# A nanobody against the helix and strand edge of an AsnC-family regulator

A protein surface that mixes charges, small hydrophobic patches and exposed backbone poses a problem of compensation: a binder must replace the water it strips from polar groups while fitting closely over the nonpolar ones. The target here, an AsnC-family transcriptional regulator from Thermoprotei, offered such a site across a helix, a loop and the edge of a β-strand. All structures and outcomes described here came from computation, and none was measured in the laboratory.

Target sequence: MVEAFVFINTDIGAEDEVLEALTKMPEVKEAMIVYGPYDLVVRIATDTTENLRKIVSDKIRRMQKIRSTTTLIIAKSIIK

Starting nanobody: QVQLQESGGGLVQAGGSLRLSCAASGNTDNIYLMGWYRQAPGKEREFVASIFSNGRILYADSVKGRFTISRDNAKNTVYLQMNSLKPEDTAVYYCAVLQASYSGGLRLPKYWGQGTQVTVSS

Here is the predicted structure of the unmutated complex.
């Protein structure tokens, strides 16, 4: 199991539309509307790093009204 | 934590119908949406349909016009009416919920049911 955070900026006013599209993705474990330099953060999980890269490139980056994505693959985590 | 229980799966002939149910229990506060996904053998899990707390509905293109999602808010239960079933609809169907959490902003963690098998024979 490979997990990542994808930080997303959208076109102005498109946050809800992009969030809706993200809800369709089974790989999305959690979605967040945030304040700050990004509009959305999504936590995704896949079986391999290759599949994670494909999901980001082929599904997330292809969505309408996304201006940019930045992906951070989780190397280590603490789950409470 | 929210808990999900699916029911209604089974074996049906092509062209037939089935109705799936998914009941949410435990902590059911702030449900943002409930929906259905499916996973066929050897394939990745895919989106089927969802219904948002505000009543908005989404369908996958492959099921649009054949499947209908609905909700009973009093029971926190979502239904999937599946008509004109095809062998390609054979899969384990999973219920999912996105439950809003407002601590430190809006977070939408996803929770899954255990799945129910749907088999469509030709």
């Amino acid at each position: 199991m490979v997990e990542a955070f994808v930080f997303i900026n959208t076109d102005i006013g498109a946050e809800d539309e992009v969030l809706e599209a993200l809800t369709k993705m089974p790989e999305v474990k959690e979605a967040m509307i945030v304040y700050g330099p990004y509009d959305l953060v999504v936590r995704i999980a896949t079986d391999t790093t290759e599949n994670l890269r494909k999901i980001v490139s082929d599904k997330i980056r292809r969505m309408q009204k996304i201006r940019s994505t930045t992906t951070l693959i989780i190397a280590k985590s603490i789950i409470k | 934590q929210v808990q999900l229980q699916e029911s209604g799966g089974g074996l049906v002939q092509a062209g037939g119908s089935l109705r799936l149910s998914c009941a949410a229990s435990g902590n059911t506060d702030n449900i943002y949406l409930m929906g259905w996904y499916r996973q066929a053998p050897g394939k990745e899990r895919e989106f089927v349909a969802s219904i948002f707390s505000n009543g908005r509905i989404l369908y996958a293109d492959s099921v649009k016009g054949r499947f209908t999602i609905s909700r009973d808010n009093a029971k926190n239960t979502v239904y999937l009416q599946m008509n004109s079933l095809k062998p390609e609809d054979t899969a384990v169907y999973y219920c999912a919920v996105l439950q809003a959490s407002y601590s430190g902003g809006l977070r939408l963690p996803k929770y899954w049911g255990q799945g129910t098998q749907v088999t469509v024979s030709s």

Residues are numbered sequentially along each chain, without an antibody numbering scheme. Every edit was made in the nanobody, and each mutant was built from and compared with the running best.

## The two flanks of the site

Arg107Tyr, in CDR3, sent computed binding sharply down. The arginine had formed a salt bridge with the target's Glu30 and lain against its Met32. The mutant had no reliable pose, plausibly because a neutral ring could not replace the charge pair.

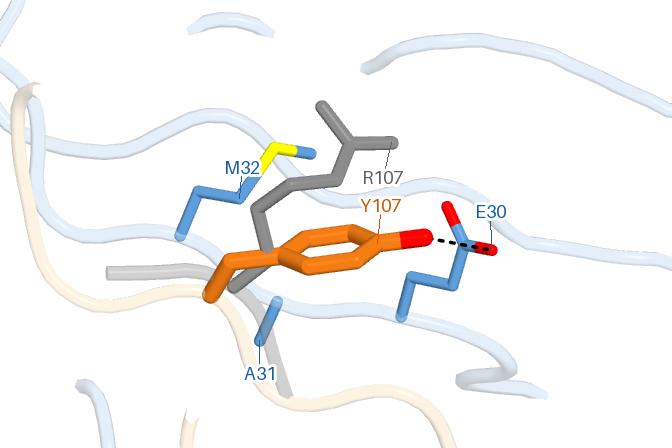
Arg107Tyr beside the target's Glu30, Ala31 and Met32, with the old side chain gray, the new one orange and target residues blue. Throughout, dashed lines are the polar contacts of just the one model drawn; the text goes by what most predictions agree on, which may be fewer bonds.

With Leu58Tyr, in CDR2, the modelled interaction became much weaker. Leucine had rested on Glu20 and Lys24 of the target helix. Tyrosine could not be placed with confidence, and its longer, rigid side chain may have fitted poorly there.

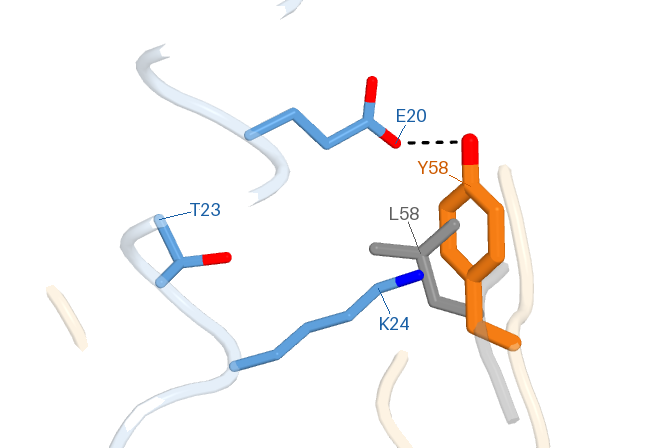
Leu58Tyr with the target's Glu20, Thr23 and Lys24.

Tyr32Trp, in CDR1, was computed to be unfavorable. The tyrosine had only grazed the target's Leu19 and Thr23, yet enlarging the ring left the binding mode uncertain. Such faint contacts did little to explain the result.

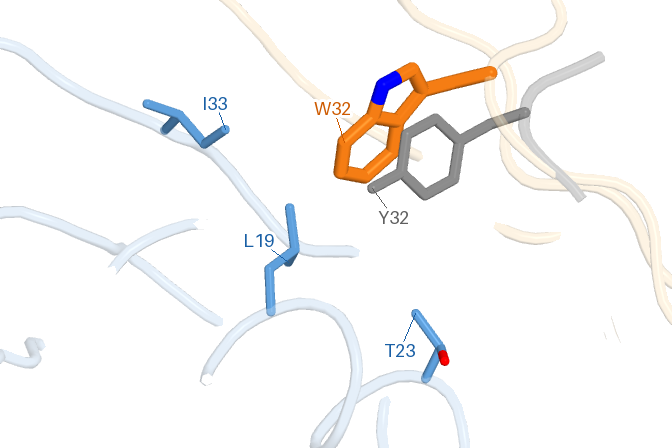
Tyr32Trp with the target's Leu19, Thr23 and Ile33.

Arg107Trp lowered computed binding greatly and yielded no dependable pose. An indole could in principle cover the target's Met32, but it offered Glu30 no positive charge.

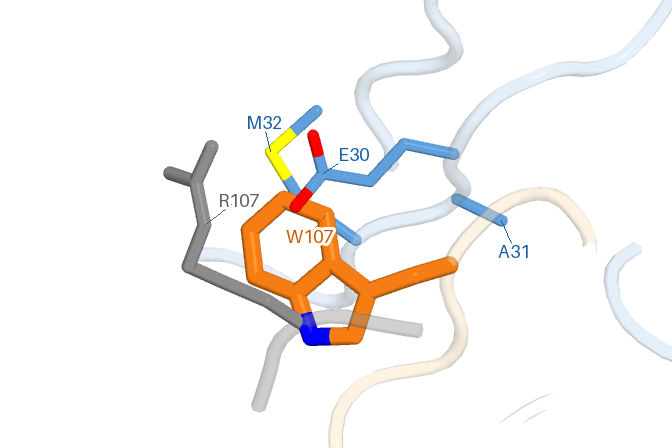
Arg107Trp, laid onto the earlier design's pose, with the target's Glu30, Ala31 and Met32.

## The helix face and the CDR3 backbone

Leu33His + Leu98Thr was computed to be strongly unfavorable. These leucines, from CDR1 and CDR3, had both lain against the target's Thr23. No trustworthy pose remained, perhaps because two more polar side chains spoiled a hydrophobic cover, though their effects could not be separated.

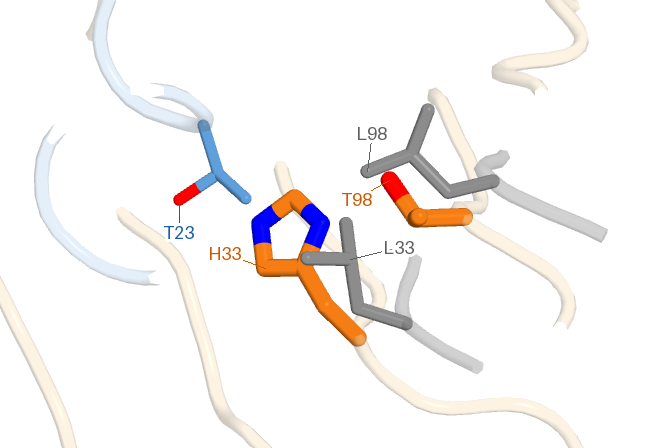
Leu33His + Leu98Thr around the target's Thr23.

Computed binding also fell steeply with Leu33His + Leu106Val, whose placement was uncertain. Leu106 had touched the target's Ile33 and shared a backbone hydrogen bond with it. Valine could in principle keep that bond, which cast suspicion on the histidine facing the target's Thr23 without establishing its role.

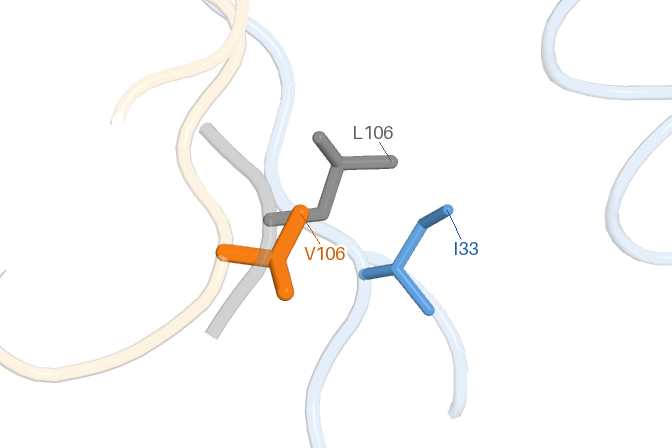
Leu106Val with the target's Ile33.

Leu58Tyr + Pro109Met made the modelled interaction far weaker, with no settled pose. Pro109, in CDR3, had rested on the target's Glu30. Since the tyrosine had been costly alone, little could be learned about methionine.

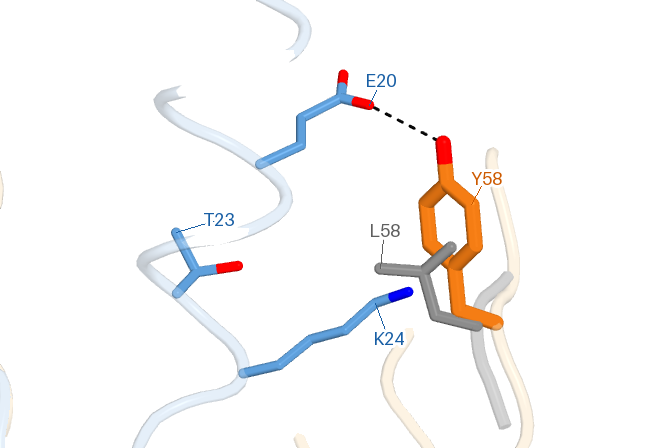
Leu58Tyr with the target's Glu20, Thr23 and Lys24.

For Leu106Ala + Pro109Gly, computed binding went far down and the pose was unresolved. The pair trimmed side chains that had touched the target's Ile33 and Glu30. Glycine may also have loosened a loop that had to align its backbone with the target strand.

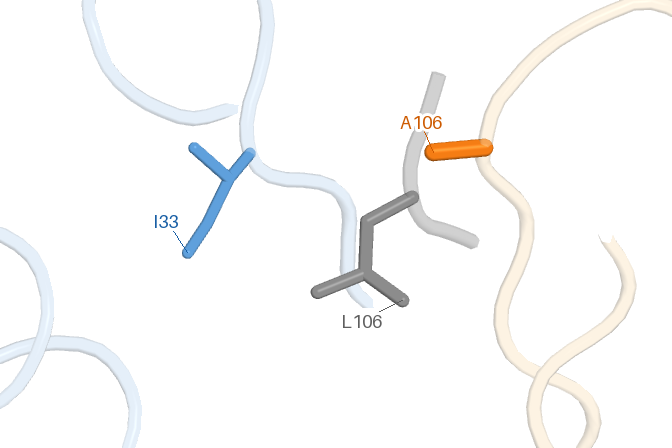
Leu106Ala, laid onto the earlier design's pose, with the target's Ile33.

Leu58Tyr + Arg107Ser was computed to be highly unfavorable and gave no credible arrangement. It replaced the leucine on the target helix and removed the charge partner of the target's Glu30, so either edit might have accounted for the loss.

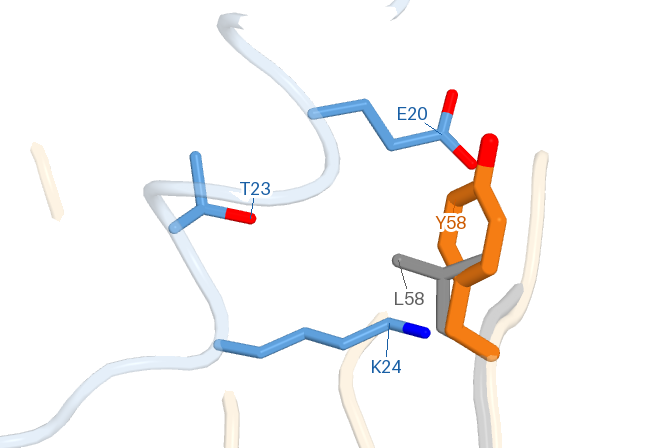
Leu58Tyr, laid onto the earlier design's pose, with the target's Glu20, Thr23 and Lys24.

## The CDR3 side chains

Under Arg107Gln, the modelled interaction weakened greatly, again without a reliable pose. Glutamine is flexible and can donate hydrogen bonds, but it is shorter than arginine and neutral. Together with the aromatic replacements, it suggested that the target's Glu30 called for arginine's charge and reach.

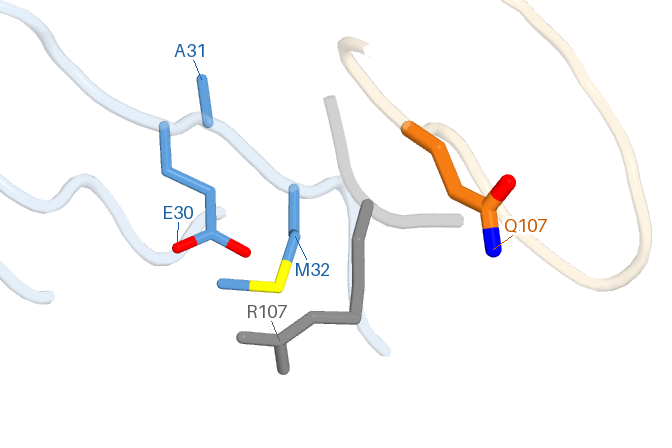
Arg107Gln with the target's Glu30, Ala31 and Met32.

Leu98Phe + Leu106Phe raised computed binding, and this mutant became the running best. Phe98 kept the contact with the target's Thr23 and extended to its Val28. Phe106 lay against the target's Leu19, giving up both the packing and the backbone hydrogen bond with its Ile33. Broader hydrophobic coverage may have outweighed that loss, but neither edit could be credited alone.

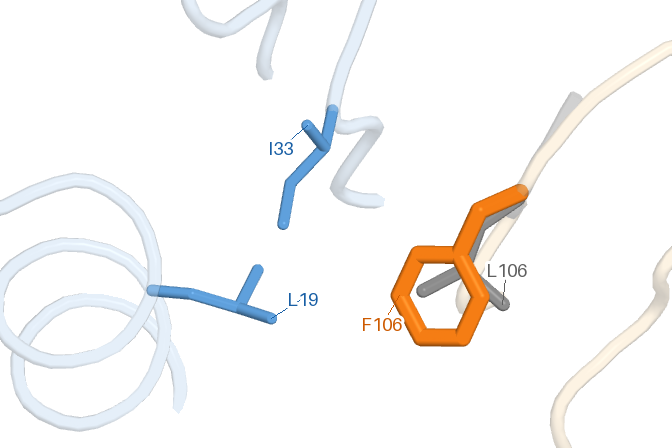
Leu106Phe with the target's Leu19 and Ile33.

Arg107Tyr, made on this new background, was computed to be unfavorable. This time a pose could be read: tyrosine hydrogen-bonded to the target's Glu30 and touched both Glu30 and Met32, while the binder's Pro109 lost its contact with Glu30. A neutral hydrogen bond apparently fell short of the salt bridge.

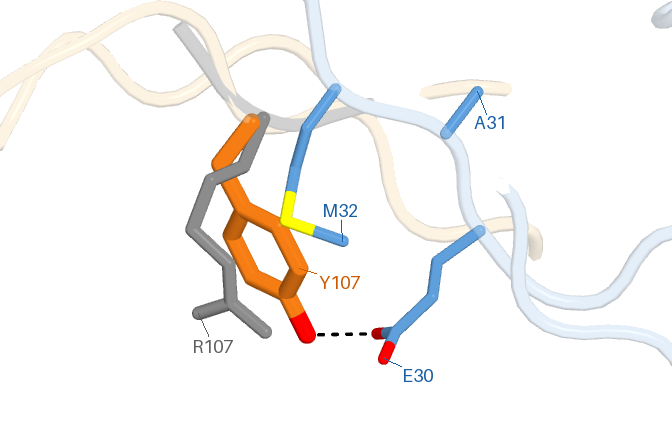
Arg107Tyr with the target's Glu30, Ala31 and Met32.

The modelled interaction grew stronger with Phe106Val + Pro109Phe, and both edits were carried forward. Val106 gave up the contact with the target's Leu19 and restored the backbone hydrogen bond to its Ile33, consistent with valine's preference for an extended strand. Phe109 rested on the target's Glu30 as proline had, but with a broader face. Either change could have supplied the gain.

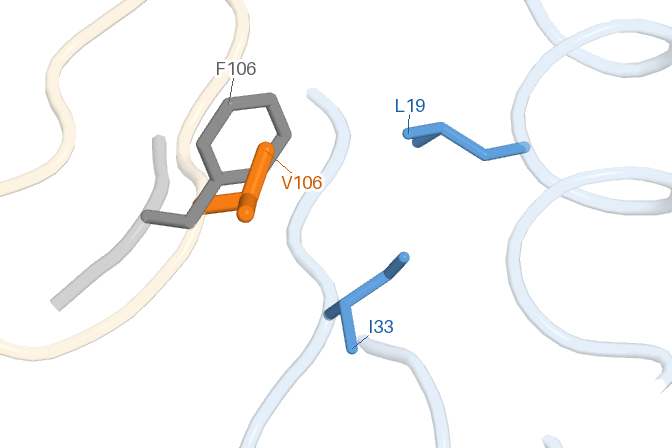
Phe106Val with the target's Leu19 and Ile33.

## CDR1 and the strand pairing

Tyr32Pro brought computed binding down sharply and left no convincing pose. The tyrosine had merely brushed the target's Leu19, Glu20 and Thr23. As tryptophan had also been unfavorable here, tyrosine may have helped to shape CDR1 or its surroundings in a way these contacts did not reveal.

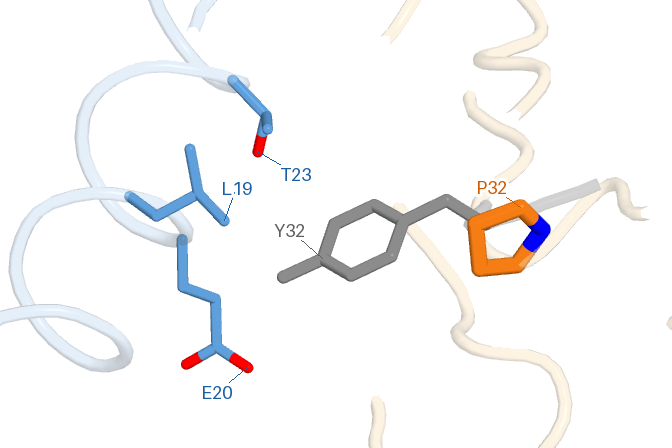
Tyr32Pro, laid onto the earlier design's pose, with the target's Leu19, Glu20 and Thr23.

Leu33Ile + Val106Ile weakened the modelled interaction. The binder's Ile33 still touched the target's Thr23, and Ile106 kept the backbone hydrogen bond while adding packing against the target's Ile33. The binder's Leu58 also gained contact with the target's Lys24. These added contacts did not explain the decline.

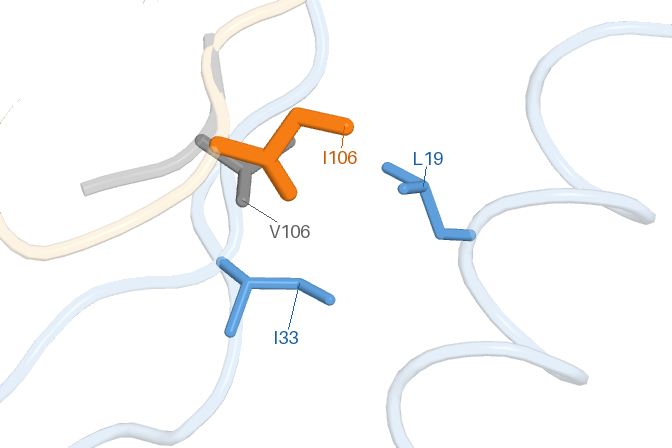
Val106Ile with the target's Leu19 and Ile33.

Gly104Ser + Leu108Pro, both in CDR3, was computed to be very unfavorable, and the complex could not be reliably posed. Gly104 had lain at the fringe, near the target's Tyr35. Leu108 had covered the target's Leu19 and shared a backbone hydrogen bond with its Ala31. Proline lacks an amide hydrogen and distorts strands, making it the likelier cause, although it was not tested alone.

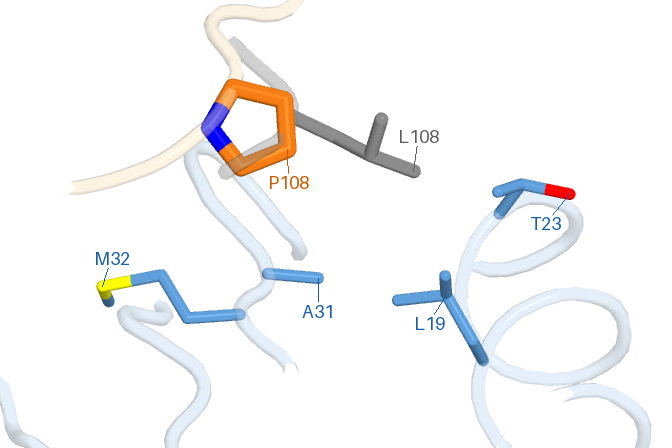
Leu108Pro, laid onto the earlier design's pose, with the target's Leu19, Thr23, Ala31 and Met32.

With Leu33Val, computed binding went up, and the edit was kept. Valine preserved the contact with the target's Thr23, while the binder's Tyr32 gained packing on Thr23 and its Leu58 on the target's Lys24. The shorter side chain may have let its neighbors settle closer to the helix.

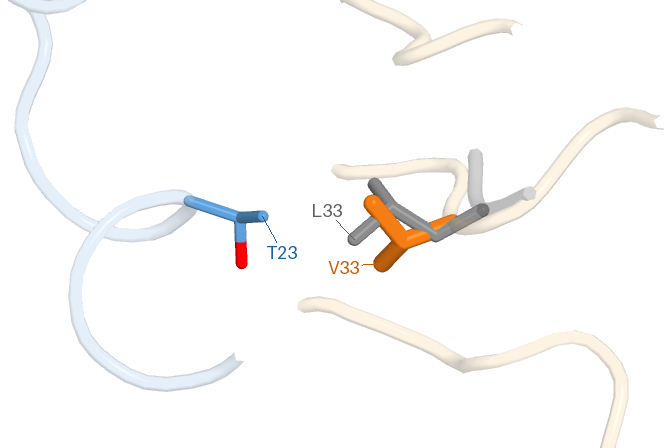
Leu33Val with the target's Thr23.

## The assembled interface

The best design overall carried Leu33Val + Leu98Phe + Leu106Val + Pro109Phe. Its computed binding was far above that of the starting nanobody, and its interface was predicted with confidence.

Final nanobody: QVQLQESGGGLVQAGGSLRLSCAASGNTDNIYVMGWYRQAPGKEREFVASIFSNGRILYADSVKGRFTISRDNAKNTVYLQMNSLKPEDTAVYYCAVFQASYSGGVRLFKYWGQGTQVTVSS

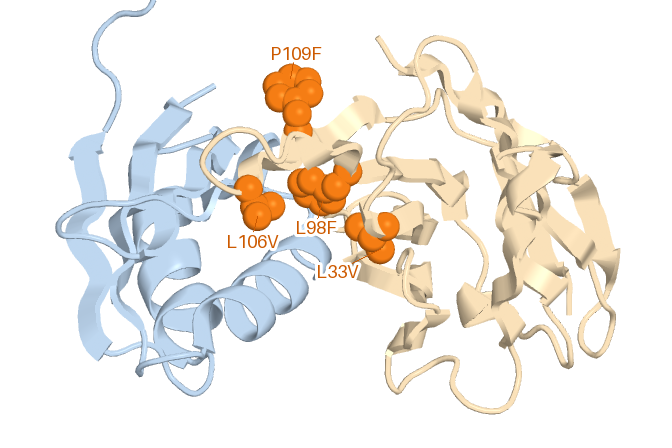
The final complex, with the target pale blue, the binder pale orange and side chains that differ from the start shown as orange spheres.

Along the target strand, the predictions favored an extended CDR3, with the binder's Val106, Leu108 and Lys110 pairing through their backbones with the target's Ile33, Ala31 and Lys29. Arginine at binder position 107, paired with the target's Glu30, was preferred over every replacement tried.

Over the target's Thr23, the favored cover combined Tyr32, a small hydrophobic Val33 and an aromatic Phe98 that also reached the target's Val28. Leu58 suited the contact with the target's Lys24. The phenylalanines at binder positions 98 and 109 and the valine at 106 were supported only as members of pairs. The binder's Arg56 salt bridge to the target's Glu20, and its framework contacts around the target's Pro26, were retained but never tested.

The predictions argued against a neutral residue at binder position 107, tyrosine at 58, and tryptophan or proline at 32. Less directly, they disfavored polar replacements at 33 and 98, proline at 108, and shrinking 106 and 109 together to alanine and glycine.